User: The target is a sensor histidine kinase from a Bacillota bacterium, possibly just one domain of it: MLQERLKIQDILFELIHNSMRAKATRINIEIADLGDTVRLTVEDNGEGIEPQKAARLEAALNSGRRDELEILAGADHTRTGLRMVGFMTDKAQLESTPGVGTKIVIYRNKTTDH

The starting binder is a nanobody: QVQLQESGGGLVQAGGSLRLSCAVSGSTSGIIETGWYRQAPGKQREFVASILNDGDTLYRDSVKGRFTISRDNAKNTVYLQMNSLKPEDTAVYYCNANSLKITPGGGSSNYWGQGTQVTVSS

Here is the predicted structure of the unmutated complex.
């Protein structure tokens, strides 16, 4: 529970930062506890992302959860924030339209503490 | 716009079974998750089960092994098979669809049905 809270904070930090760099003036956030899985949704009204770049970012978000890299990612936020989110995420979906905004939905399975 | 219509609720004895249906229509291409929530009198609405657009399923712990969610893509219908029902499963069951579509005005992308009553007698 506490370790999952810290990971959720790390993921949200990167997603919010991404929306702010896109010059969003509105960011909507939903955190849904679905039992063994948490769903995080971040939607913004920022600049949006071109289709080819959006597809590459969605692929990076789905590149595979890496628990060993999660520990390092939490300590080092220096580069490629969305790639780090991918290492902490079991599934992600991204919708983005230039001039409209971006929506990212991620699913993270909770790690068993006991 | 997405429309959800539930059916299949009713009165059943403990240990019995029901199958709920949710017919999904309208602008469905952006839906990434369809599922069920329930609300008993005086309680908050709670997650029950959902199925993602890739076919993966999620369940509340208390219903795992008893409830099964499934989807018929040809009919755009999501089913909740509820077995081994208990009195504590008594609630209004709501179908819910979560959309990836961006809401320019900042509104919700969750769509809700009207609900169907499930009553489990002891």

Where do they meet?

Reply: Mostly on the target's strands, where Val105 and Tyr107 lie among charged residues such as Glu30, Arg39, Glu43, Lys91 and Lys103. The binder uses all three CDR loops and some framework. Numbering is sequential along each chain, with no antibody scheme. All structures and outcomes here are computed, not measured. Each design is compared with the incumbent, the best so far.

User: Does mutating the binder's Thr28 to Ile, in CDR1, improve affinity?

Reply: No, predicted affinity is steady. Neither side chain makes a lasting contact with the target. Elsewhere, binder Asn110 gains a hydrogen bond to target Glu30, without evident benefit. The starting design remains the incumbent.

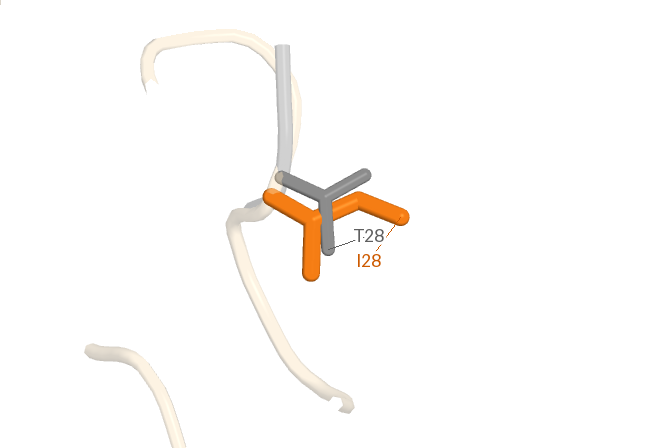
Binder Thr28 to Ile, with the old side chain gray and the new one orange; target residues, blue in these close-ups, are too distant to appear here. These views use one predicted model apiece and draw its polar contacts as dashes; only those that persist from model to model count as bonds in the text.

User: If we swap Asn53 to Thr in CDR2, does the binder hold on any differently?

Reply: Not really; the modelled hold is about the same. Asn53 hydrogen bonds to target Gln93, whereas Thr only grazes it, so that bond seems dispensable. Asn53 stays.

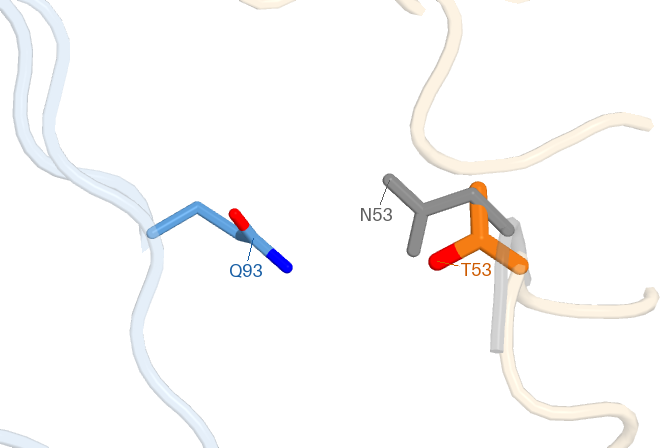
Binder Asn53 to Thr, beside target Gln93.

User: How does Asn110 to His, in CDR3, compare with the incumbent?

Reply: It is predicted to outperform it. Asn110 only brushes target Glu30, while His hydrogen bonds to both Glu30 and Arg39. Its ring can donate and accept hydrogen bonds, which plausibly suits a spot between an acid and a base. This design becomes the incumbent.

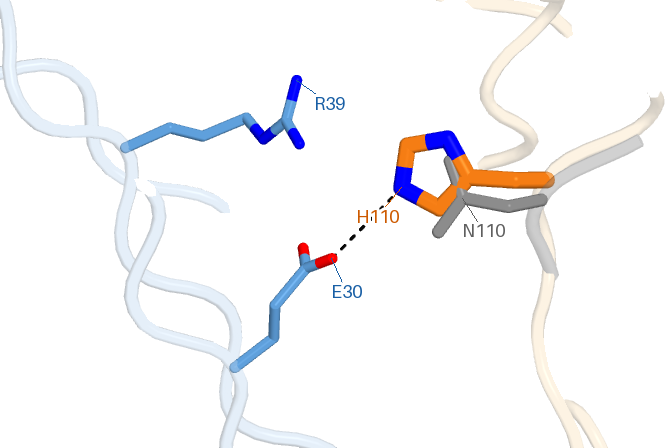
Binder Asn110 to His, with target Glu30 and Arg39.

User: If the incumbent acquires Pro104 to Ser in CDR3, which way does binding move?

Reply: Probably nowhere; the prediction stays flat. Pro lightly touches target Arg26 and Glu43, and Ser skims those and Val100. Binder Thr103 gains a hydrogen bond to target Glu43, while binder Gly106 loses its backbone bond to target Asn28, perhaps an even trade. Pro104 stays.

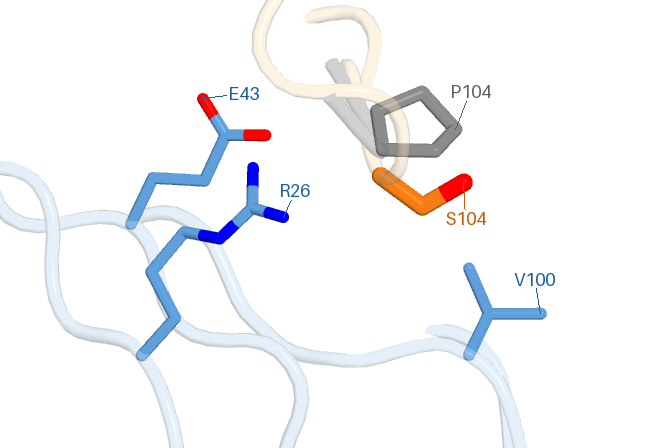
Binder Pro104 to Ser, with target Arg26, Glu43 and Val100.

User: Does Lys101 to Arg, also in CDR3, strengthen, weaken or preserve binding?

Reply: It preserves binding, by this computed estimate. Both residues bond to target Lys103 through the backbone, and Arg keeps the positive charge, so little changes. The incumbent keeps Lys101.

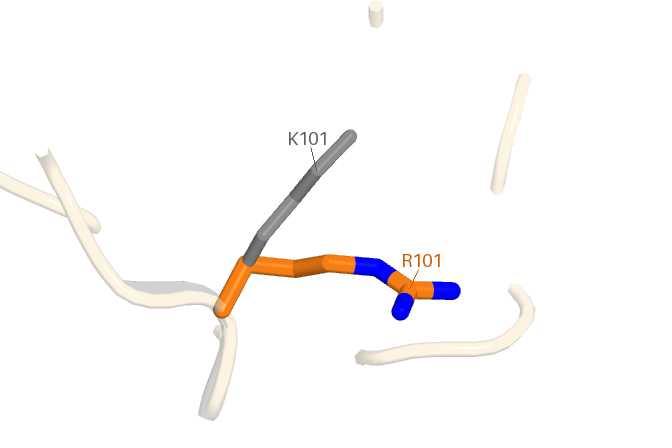
Binder Lys101 to Arg, with no target residue near enough to draw.

User: Does affinity improve with Leu100 to Trp, in the same loop?

Reply: No, predicted affinity drops sharply. Leu100 nestles against target Gln93, Leu94, Glu95 and Lys103. With Trp, the binder has no reliably modelled position, so its new contacts are unknown. The large ring may simply not fit. Leu100 stays.

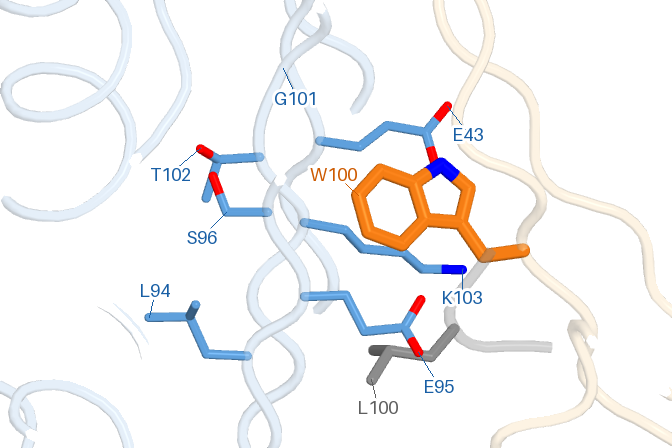
Binder Leu100 to Trp, with target residues including Leu94, Glu95 and Lys103.

User: Does Leu100 to Ser change the binder's hold?

Reply: Yes, it is predicted to lose hold. Ser gives up Leu's packing and only just reaches target Glu95 and Lys103, and binder Asn53 loses its bond to target Gln93. A small polar side chain probably leaves this space underfilled. The incumbent stands.

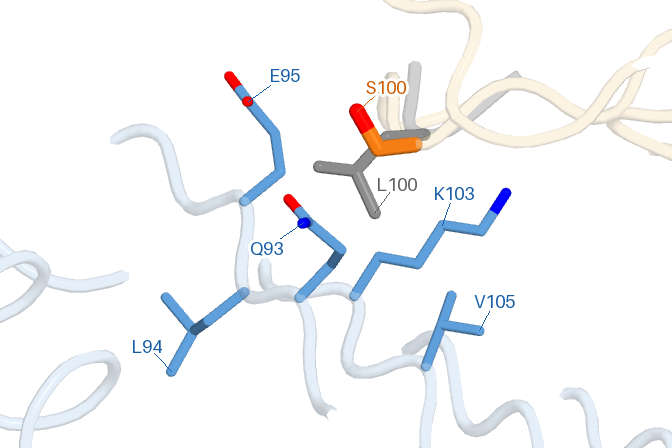
Binder Leu100 to Ser, with target Gln93, Leu94, Glu95, Lys103 and Val105.

User: Evaluate Thr103 to Asn, in CDR3, against the incumbent.

Reply: It probably matches it, as modelled. Both residues bond to target Glu43 through the backbone, which a new side chain can leave intact. Binder Gly106 loses its bond to target Asn28 at no apparent cost. Thr103 stays.

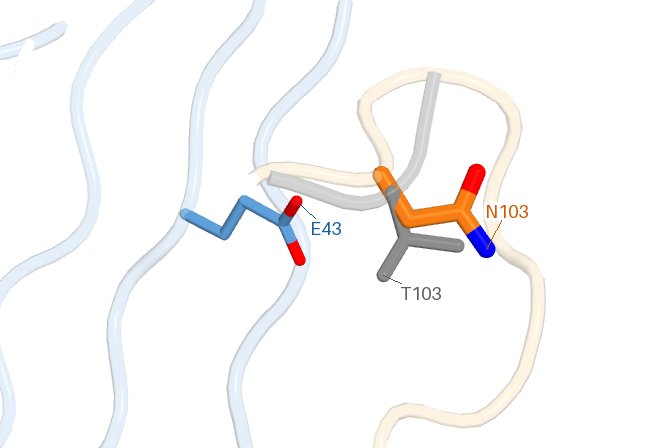
Binder Thr103 to Asn, beside target Glu43.

User: Suppose the incumbent takes His110 to Asp. Where does binding go?

Reply: Downward, the prediction says. The hydrogen bonds from His to target Glu30 and Arg39 disappear, and Asp puts a negative charge near Glu30. Lost bonds and repulsion probably both contribute. Binder Gly106 also lets go of target Asn28, though that happens in neutral designs too. His110 stays.

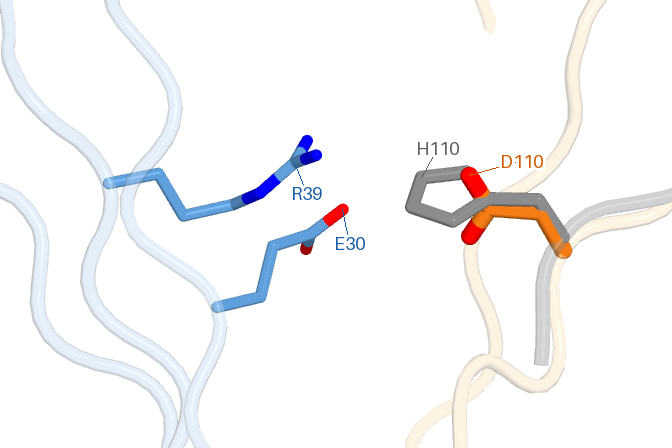
Binder His110 to Asp, with target Glu30 and Arg39.

User: What is your best estimate for Lys101 to Trp?

Reply: It greatly weakens binding, by this computed estimate. The backbone bond to target Lys103 survives, so the contacts don't explain the drop. Since Arg is tolerated, the position may prefer a flexible, positive side chain to a bulky ring. Lys101 stays.

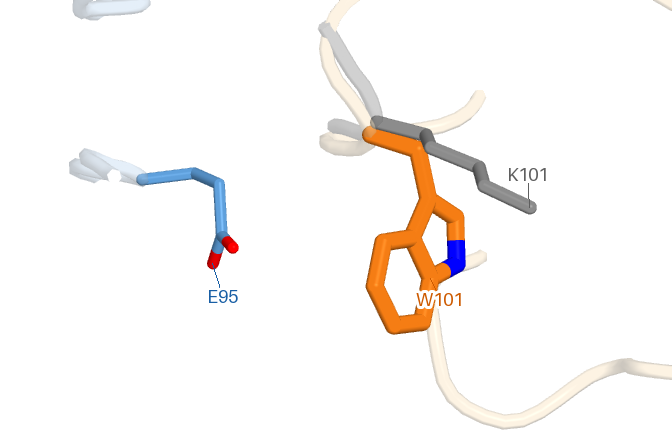
Binder Lys101 to Trp, near target Glu95.

User: Does Asp56 to Leu, in CDR2, raise affinity?

Reply: No, computed affinity is about level. Asp56 rests against target Lys91 and forms a salt bridge with it, while Leu makes no stable contact. The bridge may be expendable because binder Asp54 also pairs with Lys91. The incumbent is unchanged.

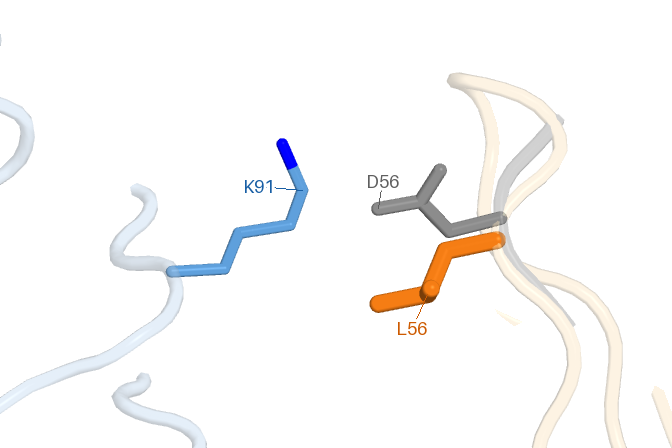
Binder Asp56 to Leu, beside target Lys91.

User: With Leu100 to Gln, is the hold any different?

Reply: Yes, the modelled hold is far weaker. Gln still lies against target Gln93 and Glu95 but loses Leu94 and Lys103, and binder Ile102 stops packing against target Glu43. Gln is near Leu in size but polar. Together with Trp and Ser, this suggests the position needs both Leu's fit and its nonpolar character. Leu100 stays.

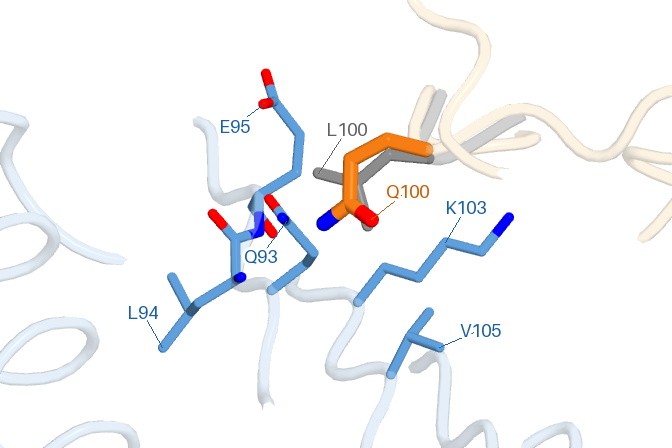
Binder Leu100 to Gln, with target Gln93, Leu94, Glu95, Lys103 and Val105.

User: How does Asn98 to Asp, in CDR3, fare against the incumbent?

Reply: It is predicted to underperform it by a wide margin. Asn98 makes only glancing contact with target Arg39. An acid might seem a natural partner for arginine, but this design yields no dependable pose. One possibility is that burying a charge here is too costly. The incumbent stands.

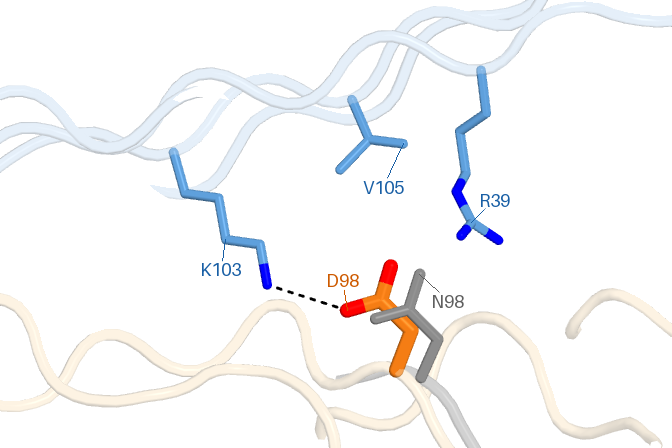
Binder Asn98 to Asp, with target Arg39, Lys103 and Val105.

User: If the incumbent acquires Asn98 to Phe, which direction does binding move?

Reply: Upward, according to the prediction. Where Asn merely grazes target Arg39, Phe packs against Arg39, Thr41 and Val105. An aromatic ring can lie along arginine and cover nonpolar surface, so this spot seems to reward packing over charge pairing. Binder Leu58 also gains contact with target Leu34, and binder Leu100 with target Val105, while binder Gly106 loses its bond to target Asn28. This is the new incumbent, carrying Phe98 and His110.

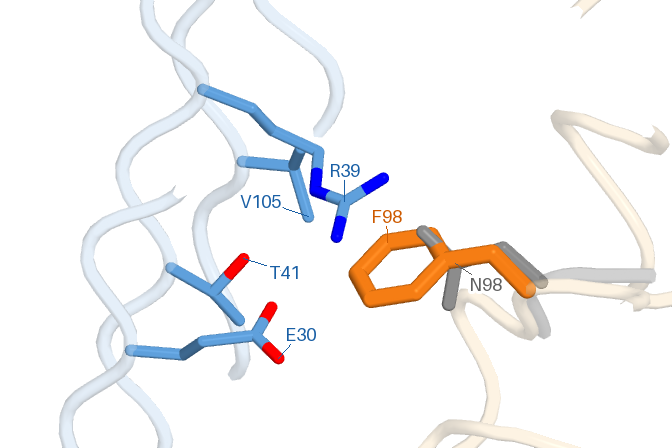
Binder Asn98 to Phe, with target Glu30, Arg39, Thr41 and Val105.

User: Does Ile102 to Ala, in CDR3, strengthen, weaken or preserve binding?

Reply: It weakens predicted binding. Ile102 sits against target Glu43, Glu95, Ser96, Val100 and Gly101, whereas Ala scarcely reaches Glu43 and Lys103. Binder Leu100 also loses contact with target Val105. A methyl group is probably too small to fill the space. Ile102 stays.

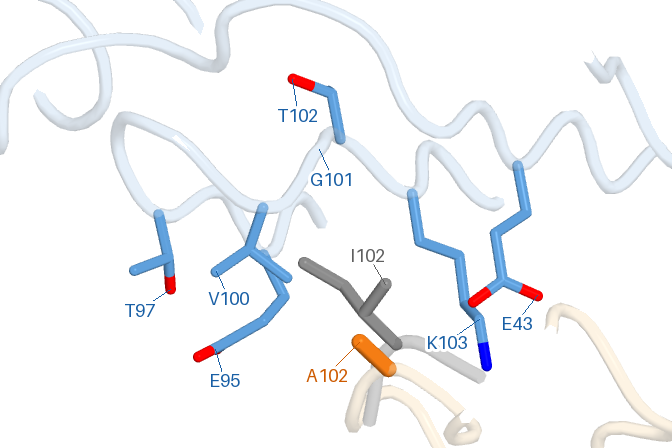
Binder Ile102 to Ala, with target residues including Glu43, Glu95, Val100 and Gly101.

User: Is affinity better with Thr103 to His?

Reply: No, it is expected to stay steady. In this incumbent, Thr103 bonds to target Glu43 through both backbone and side chain, and His keeps only the backbone bond. As with Asn, the side chain appears to matter little. Thr103 stays.

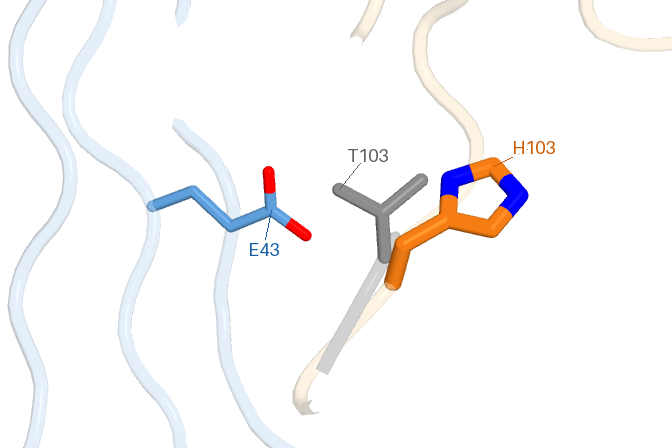
Binder Thr103 to His, beside target Glu43.

User: If we swap Ser99 to Pro in CDR3, does the hold change?

Reply: Yes, the binder is predicted to lose hold. Pro keeps Ser's backbone bond to target Lys103, but binder Leu100 comes away from target Val105 and binder Ser109 loses its bond to Lys103. Proline restricts the backbone and may shift the loop enough to disturb these neighbors. Ser99 stays.

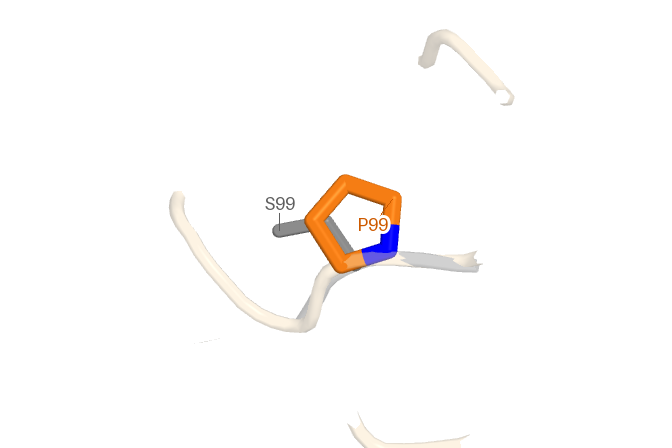
Binder Ser99 to Pro, with no target residue near enough to draw.

User: Which design is best overall?

Reply: The one combining Asn110 to His with Asn98 to Phe: QVQLQESGGGLVQAGGSLRLSCAVSGSTSGIIETGWYRQAPGKQREFVASILNDGDTLYRDSVKGRFTISRDNAKNTVYLQMNSLKPEDTAVYYCNAFSLKITPGGGSSHYWGQGTQVTVSS

It is predicted to bind far better than the starting design, and its interface is modelled with confidence.

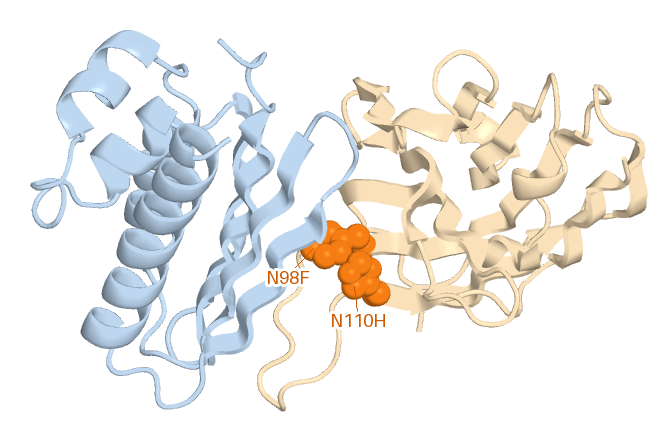
The final complex, with the target pale blue, the binder pale orange and the side chains that differ from the start as orange spheres.

User: What does this target want from a binder?

Reply: The predictions favor a CDR3 that packs closely against the target's strands. That means aromatic Phe at binder position 98 over target Arg39, Thr41 and Val105; medium-sized, nonpolar Leu at 100 against the target's Gln93 to Glu95 stretch; and a substantial nonpolar side chain, Ile, at 102. At 110 they favor His, hydrogen bonding to target Glu30 and Arg39.

Binder positions 99, 101 and 103 bond to target Lys103 or Glu43 through the backbone. Even so, 99 does better with Ser than Pro, and 101 with Lys or Arg than Trp, while 103 accepts Thr, Asn or His. The individual mutations at 28, 53, 56 and 104 make little difference. The binder's salt bridges from Glu33 to target Arg39, Asp54 to target Lys91 and Lys64 to target Asp36 persist, but their importance is untested.

The predictions argue against Asp at 98 or 110, Pro at 99, Trp at 100 or 101, polar replacements for Leu100, and trimming Ile102 to Ala.